The target is an acylphosphatase from an unclassified member of the Spirochaetota.

Target sequence: MARRLILHGRVQGVCCRQYCSTYARNMGLSGAATNLYDGTVEVLLDTDDGIAIERYISALESNPRRVQFYGMIESIDSVDYTGAVRGDYRF

Starting nanobody, numbered sequentially along the chain as the target is: DVQLQASGGGSVQAGGSLRLSCVASQNISSFLSIGWYRQVPGSQRERVALIAKDETDIAGSVEGRFTISRDNAKNSIYLQMNNLKPEDSAVYYCRALYKSIYWGQGTQVTVSS

Predicted structure:
Amino acid sequence: MARRLILHGRVQGVCCRQYCSTYARNMGLSGAATNLYDGTVEVLLDTDDGIAIERYISALESNPRRVQFYGMIESIDSVDYTGAVRGDYRF
Amino acid sequence: DVQLQASGGGSVQAGGSLRLSCVASQNISSFLSIGWYRQVPGSQRERVALIAKDETDIAGSVEGRFTISRDNAKNSIYLQMNNLKPEDSAVYYCRALYKSIYWGQGTQVTVSS
Repeated sequence: MARRLILHGRVQGVCCRQYCSTYARNMGLSGAATNLYDGTVEVLLDTDDGIAIERYISALESNPRRVQFYGMIESIDSVDYTGAVRGDYRF
Repeated sequence: DVQLQASGGGSVQAGGSLRLSCVASQNISSFLSIGWYRQVPGSQRERVALIAKDETDIAGSVEGRFTISRDNAKNSIYLQMNNLKPEDSAVYYCRALYKSIYWGQGTQVTVSS
């Protein structure tokens, strides 16, 4: 069971996938991040732990560890995902 | 779609208590999580308290003062806020993580010194 996040904002060409990976690894979460053709970033998390997902989303939005990131996440959509956990930037 | 109706906000003096309620339009036991966020104008929404299955998560800034609980029979969650401080003043939002992210309308909490 996995979770699909769609990150909106200035999120491509700004180290966003590495940023997402850094927080996922800090929290022991597996998944992948992918630049989508519509300018968003997709993050797939290989978990159905609701509190872990919420902590991850909060971390991306507030950047409490001041991880280097040159863009801005304006919103995050979250939906269920039943496919393979694959992407451009695995973690 | 999930609808969330929050209530219980108001004005209170520092040291006082308030209890927020959020009623969902469907069975909350099926949500991955449900809980409370708050927002002060000009800031991002801040996670306050979440409840999922058998676990809760309370933000450090309110730990020991706020308690989250649920009543599955009423499809409701509650936020008991004790020993309120002026910095707790914010619009409080109910939020559920299910098939998507769902937000309720905010309820204003104002704590005066």

Every structure and binding outcome described here is predicted by computation, and none has been measured.

The first variant carries K99F in CDR3, where the lysine only grazes target residues R3, S78, V79 and D80. The predicted verdict is a binder roughly equivalent to the starting design, which remains the template, the best design so far. F99 forms a backbone-to-backbone hydrogen bond with target S78. Such a bond needs no particular side chain, and the ring itself appears to add little.

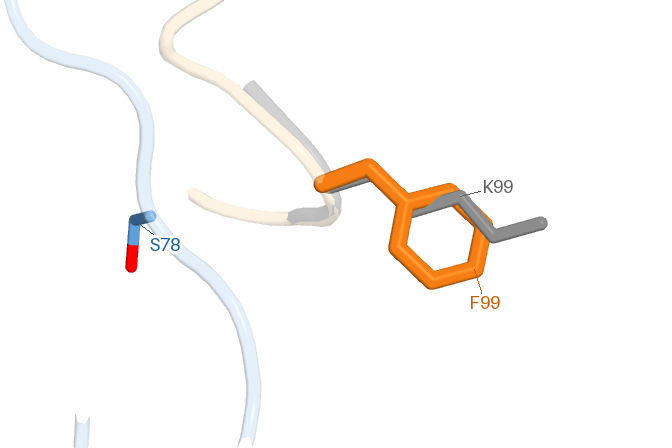
K99F beside target S78, with the old binder laid onto the new pose, the old side chain in gray, the new one in orange and the target residue in blue. Throughout, dashed lines are the polar contacts of just the one model drawn; some don't hold up in repeat predictions, and the text doesn't count them.

D57S replaces a CDR2 aspartate that rests against I51 and forms a salt bridge with R55, both on a target helix. With this replacement, predicted affinity slips, and the template is kept. S57 still touches I51 but offers R55 only a hydrogen bond. The likely cost is that serine gives up the charge pairing without adding any packing surface in return.

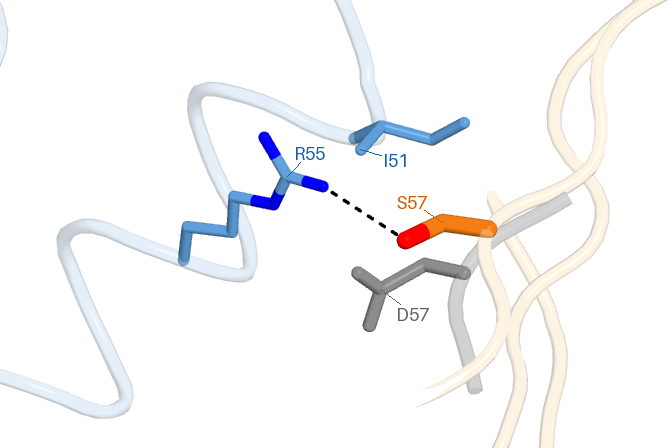
D57S with target I51 and R55.

L32E puts an acid in CDR1, where the leucine lies at the fringe of target R3, D48, G50 and I53. All told, this variant is predicted to bind more weakly, and it is set aside. E32 contacts target G50 and forms a salt bridge with R3, but it also comes close to the like charge of D80. Meanwhile binder S33 loses its hydrogen bond to target E54. Repulsion and disturbed neighbors may together outweigh the new ion pair.

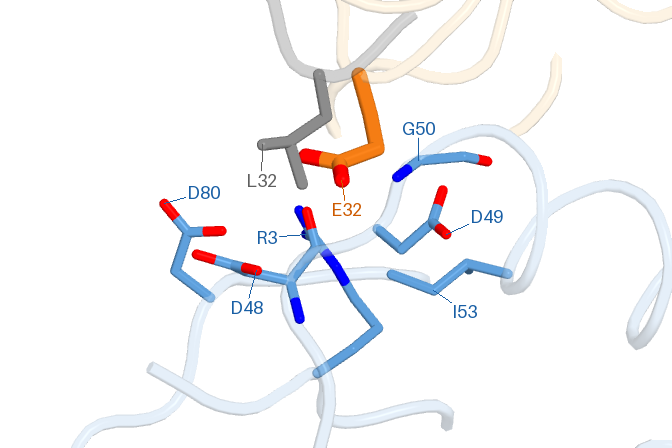
L32E among target R3, D48, D49, G50, I53 and D80.

L97H alters a CDR3 leucine that nestles against target R3, G50, I53 and E54. Set against this variant, the template is expected to be the better binder, and it stays. H97 hydrogen-bonds to target E54 and S78 but no longer packs against R3, G50 or I53. The hydrogen bonds seem to be poor compensation for leaving a partly nonpolar patch that suits an aliphatic side chain.

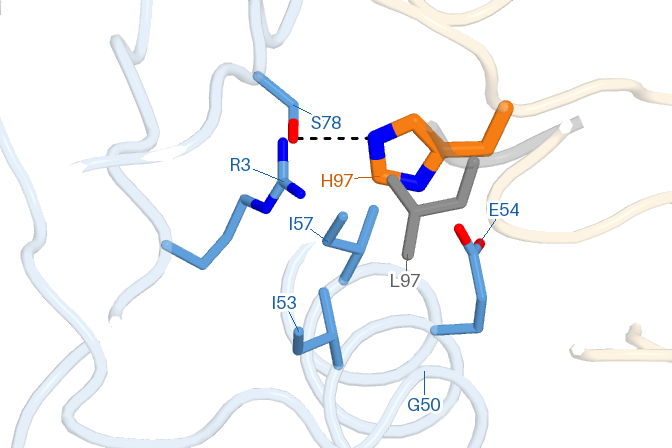
L97H with target R3, G50, I53, E54, I57 and S78.

L50N/A52S/L97S/K99I changes both CDR2 and CDR3. In the template, L50 lies against target E54 and A52 against I51, while L97 fills its patch and K99 makes only glancing contact. The computed verdict is a severely impaired binder, and the variant is dropped. No reliable bound arrangement emerges. Making two interface leucines small and polar plausibly removes much of the packing, although no single replacement can be blamed.

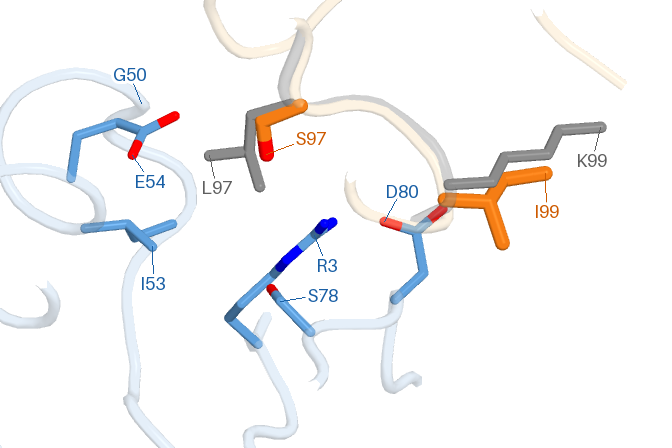
L97S and K99I laid onto the earlier design's pose, with target R3, G50, I53, E54, S78 and D80.

L50Y/D57G/L97F/Y98F again involves L50, D57 and L97, which all touch the target helix, together with Y98, which has a backbone hydrogen bond to target R3. Where these replacements are made, predicted affinity falls steeply, so the template stands. The variant cannot be placed on the target with confidence. Rings at binder positions 50 and 97 may crowd the helix, and glycine offers target R55 no side chain, but these effects cannot be separated.

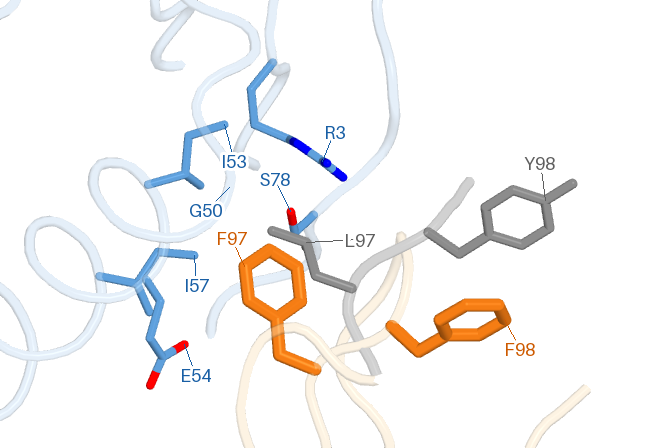
L97F and Y98F with target R3, G50, I53, E54, I57 and S78.

A52S, now on its own, adds a hydroxyl to the CDR2 alanine that touches target I51. On balance the variant is predicted to bind more strongly, and it becomes the template. S52 keeps the I51 contact and shows no new hydrogen bond to the target. Nearby, binder L50 now reaches I51, and framework Y37 settles against target E54 and S58, although some other contacts are lost. The benefit may come from subtle reseating on the helix. The same serine was present in L50N/A52S/L97S/K99I, which shows how a combination can hide a useful replacement.

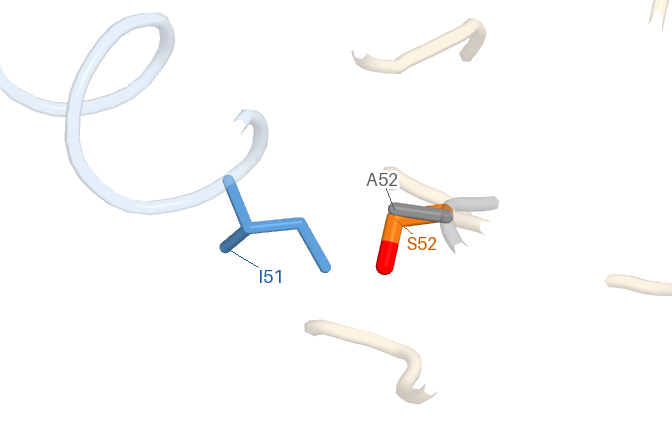
A52S beside target I51.

K99R exchanges one basic side chain for another at a CDR3 position that just brushes target R3, S78 and V79. The variant is expected to roughly match the template, which is retained. R99 is hardly in contact with target S78 and V79. As with phenylalanine, the side chain at this position seems to contribute little.

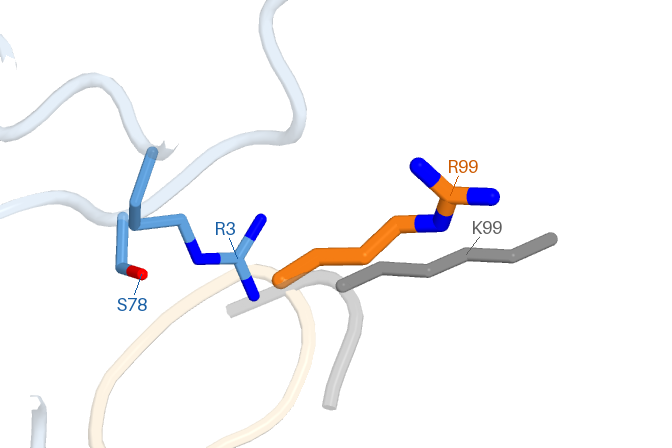
K99R with target R3 and S78.

R95M removes a CDR3 arginine that, in the current template, forms salt bridges with target E54 and E61. The predicted verdict is a greatly impaired binder, and R95 stays. M95 still lies against E54, but both salt bridges are gone, and binder Y37 loses its packing against target E54 and S58. Methionine has much of arginine's length without its charge, which suggests that the charge is what this acidic stretch of helix favors.

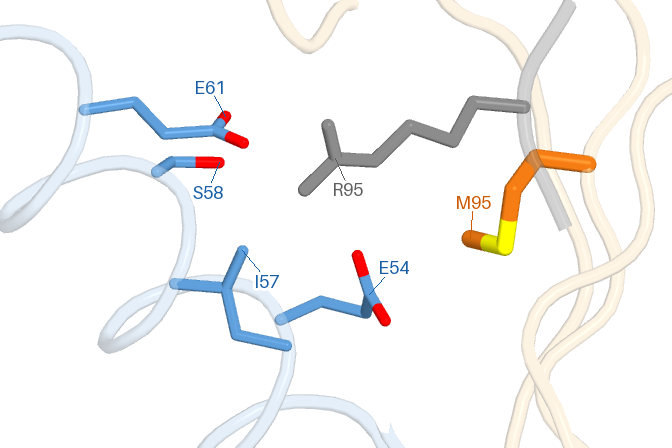
R95M with target E54, I57, S58 and E61.

L50Y/D57W places large aromatics in CDR2, where L50 touches target I51 and E54, and D57 touches I51 and pairs with R55. With both in place, modelled affinity drops sharply, and neither is carried forward. No dependable pose is found. The rings may be too bulky to share the surface around target I51. L50Y has now appeared in two combinations with this outcome, which makes it suspect without isolating it.

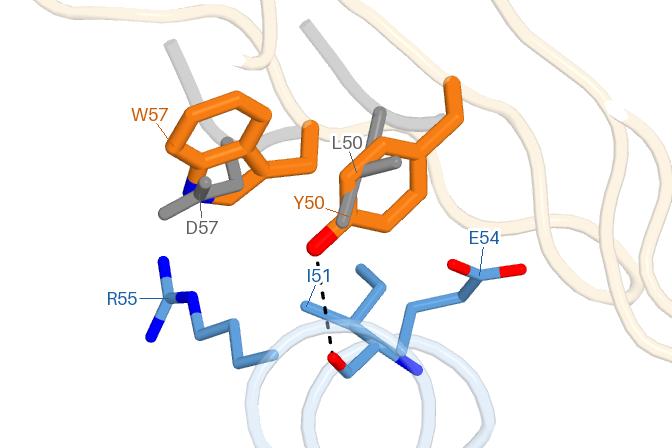
L50Y and D57W with target I51, E54 and R55.

R95D reverses the charge of the arginine that pairs with target E54 and E61. All told, the variant is predicted to bind far more weakly, and the template is unchanged. Whereas methionine still allowed a bound pose, aspartate yields none that can be trusted. A short acid facing two glutamates would presumably add repulsion to the loss of the salt bridges.

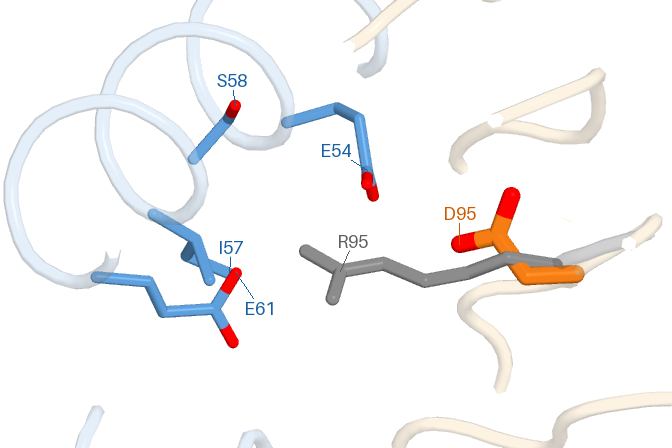
R95D laid onto the earlier design's pose, with target E54, I57, S58 and E61.

E55Y/T56R/D57W/R95H combines a run of CDR2 replacements with another at the CDR3 arginine. Binder E55 touches target I51 and sits near the like-charged D49, T56 has no steady contact, and D57 and R95 hold their salt bridges. The template is expected to be much the better binder, and it is kept. The variant has no credible pose. Histidine is shorter than arginine and mostly neutral, so R95H might be enough to explain the result, though the other replacements may contribute.

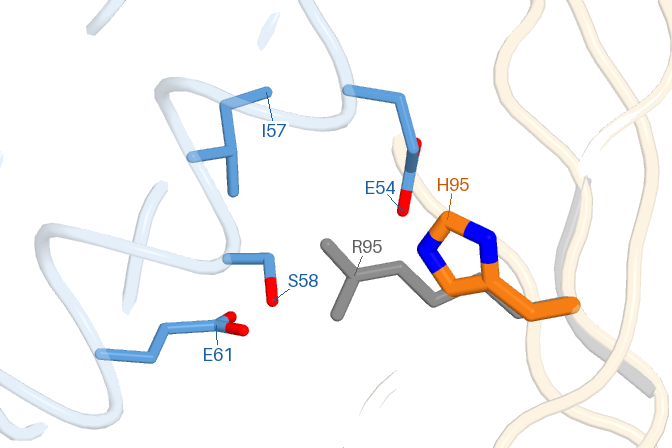
R95H laid onto the earlier design's pose, with target E54, I57, S58 and E61.

D57Y/Y98K replaces the aspartate paired with target R55 and the tyrosine that has a backbone hydrogen bond to target R3. The computed verdict is an about equivalent binder, so the template remains. Y57 packs against both I51 and R55, while K98 only skims target S78. The salt bridge at position 57 therefore seems dispensable in this combination. A ring lying along the arginine may make up for it in a way that serine could not, although the paired replacement leaves this uncertain.

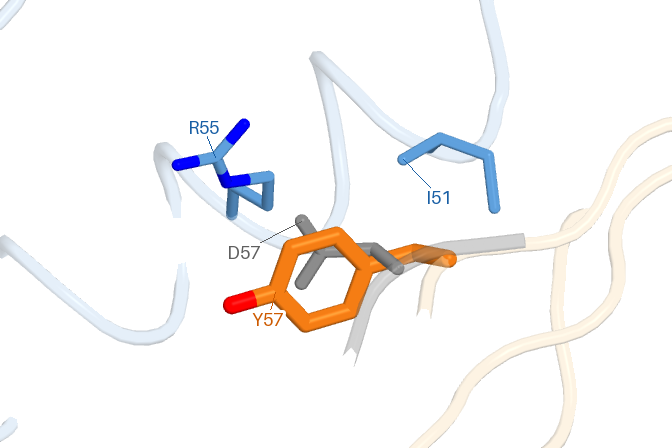
D57Y with target I51 and R55.

S100V changes a CDR3 serine that has only marginal contact with target R3 and S78. With valine here, predicted affinity climbs, and the variant becomes the template. V100 packs against target V79, and binder L97 regains contact with R3 and G50, although binder R95 loses its salt bridge to E61. Valine is nonpolar and favors an extended backbone, so it may help CDR3 lie along the target strand.

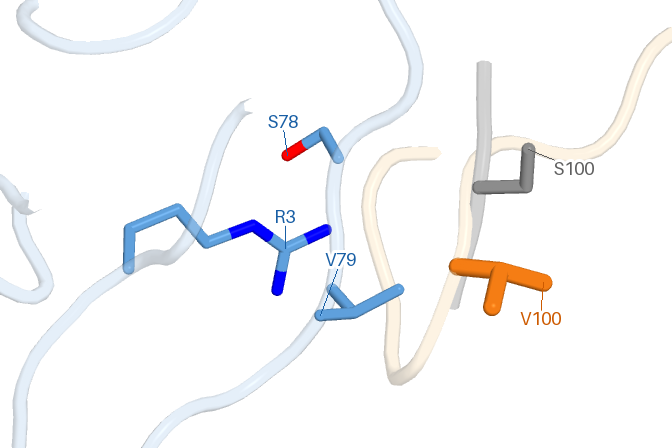
S100V with target R3, S78 and V79.

E55K/I101V reverses the charge of the CDR2 glutamate that touches target I51 near D49, and shortens a CDR3 isoleucine that rests on target S78. Taken together, the replacements are predicted to strengthen binding, and both enter the template. K55 forms a salt bridge with D49, in a target loop, while V101 makes only faint contact with target I57 and E61. The pose shifts, bringing binder L32 against target G50 and I53. Turning repulsion into attraction is the likeliest reason for the gain, but neither replacement is tested alone.

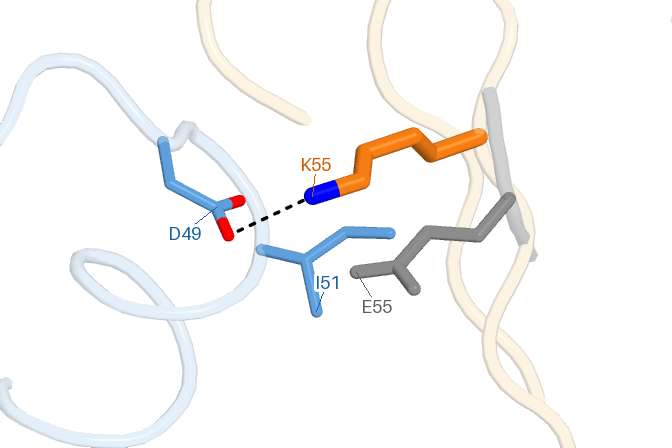
E55K with target D49 and I51.

S33A/I58Y/K99N/V100R spans all three CDRs. In the shifted template, binder S33 touches target E54, I58 has no steady contact, K99 shares a backbone hydrogen bond with target S78, and V100 only grazes target I76 and D77. The variant is expected to outperform the template, and it takes its place. Each new residue behaves much like the old one, with A33 on E54, Y58 without steady contact, N99 bonded to the S78 backbone and R100 at the margin. Binder L97 gains packing against target I53, but the contacts do not otherwise explain the improvement, and no single replacement can be credited.

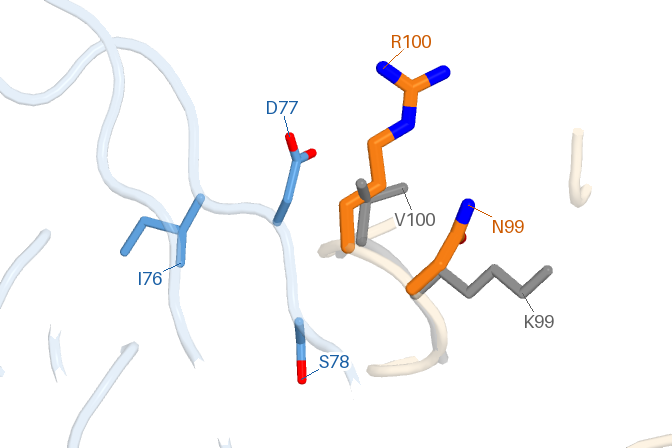
K99N and V100R with target I76, D77 and S78.

The best design overall is this last variant, which carries S33A/A52S/E55K/I58Y/K99N/V100R/I101V. It has a confidently modelled interface and is predicted to bind far better than the starting nanobody.

Final sequence: DVQLQASGGGSVQAGGSLRLSCVASQNISSFLAIGWYRQVPGSQRERVALISKDKTDYAGSVEGRFTISRDNAKNSIYLQMNNLKPEDSAVYYCRALYNRVYWGQGTQVTVSS

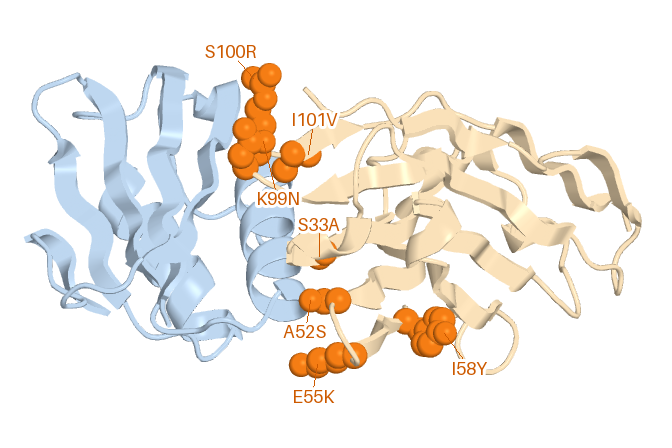
The whole final complex, with the target in pale blue, the binder in pale orange and the side chains that differ from the start as orange spheres.

The predictions favor a binder that covers the target helix from G50 to S62 and complements its charges. The clearest requirement is a long, basic side chain at binder position 95, where arginine pairs with target E54 and E61. Lysine at position 55 suits target D49, though its support comes from a paired replacement. Aspartate at position 57 suits target R55, and tyrosine may be tolerated there.

Around these charges, the models favor moderately sized nonpolar side chains: binder L97 against target I53, E54 and I57, L50 against I51 and E54, and L32 against R3 and I53. A small serine at position 52 fits beside target G50 and I51, and framework Y37 hydrogen-bonds to target E54 and S58. Binder position 99 meets target S78 through its backbone and accepts varied side chains. At position 100, valine improves on serine but is not needed in the final design.

The predictions argue against removing or reversing the charge at binder position 95, and against histidine at 97, glutamate at 32 or serine at 57. Less certainly, because they appear only in combinations, they also disfavor replacing L50 or placing tryptophan at 57. A new hydrogen bond or salt bridge does not by itself raise predicted affinity, especially when it displaces packing or brings like charges together.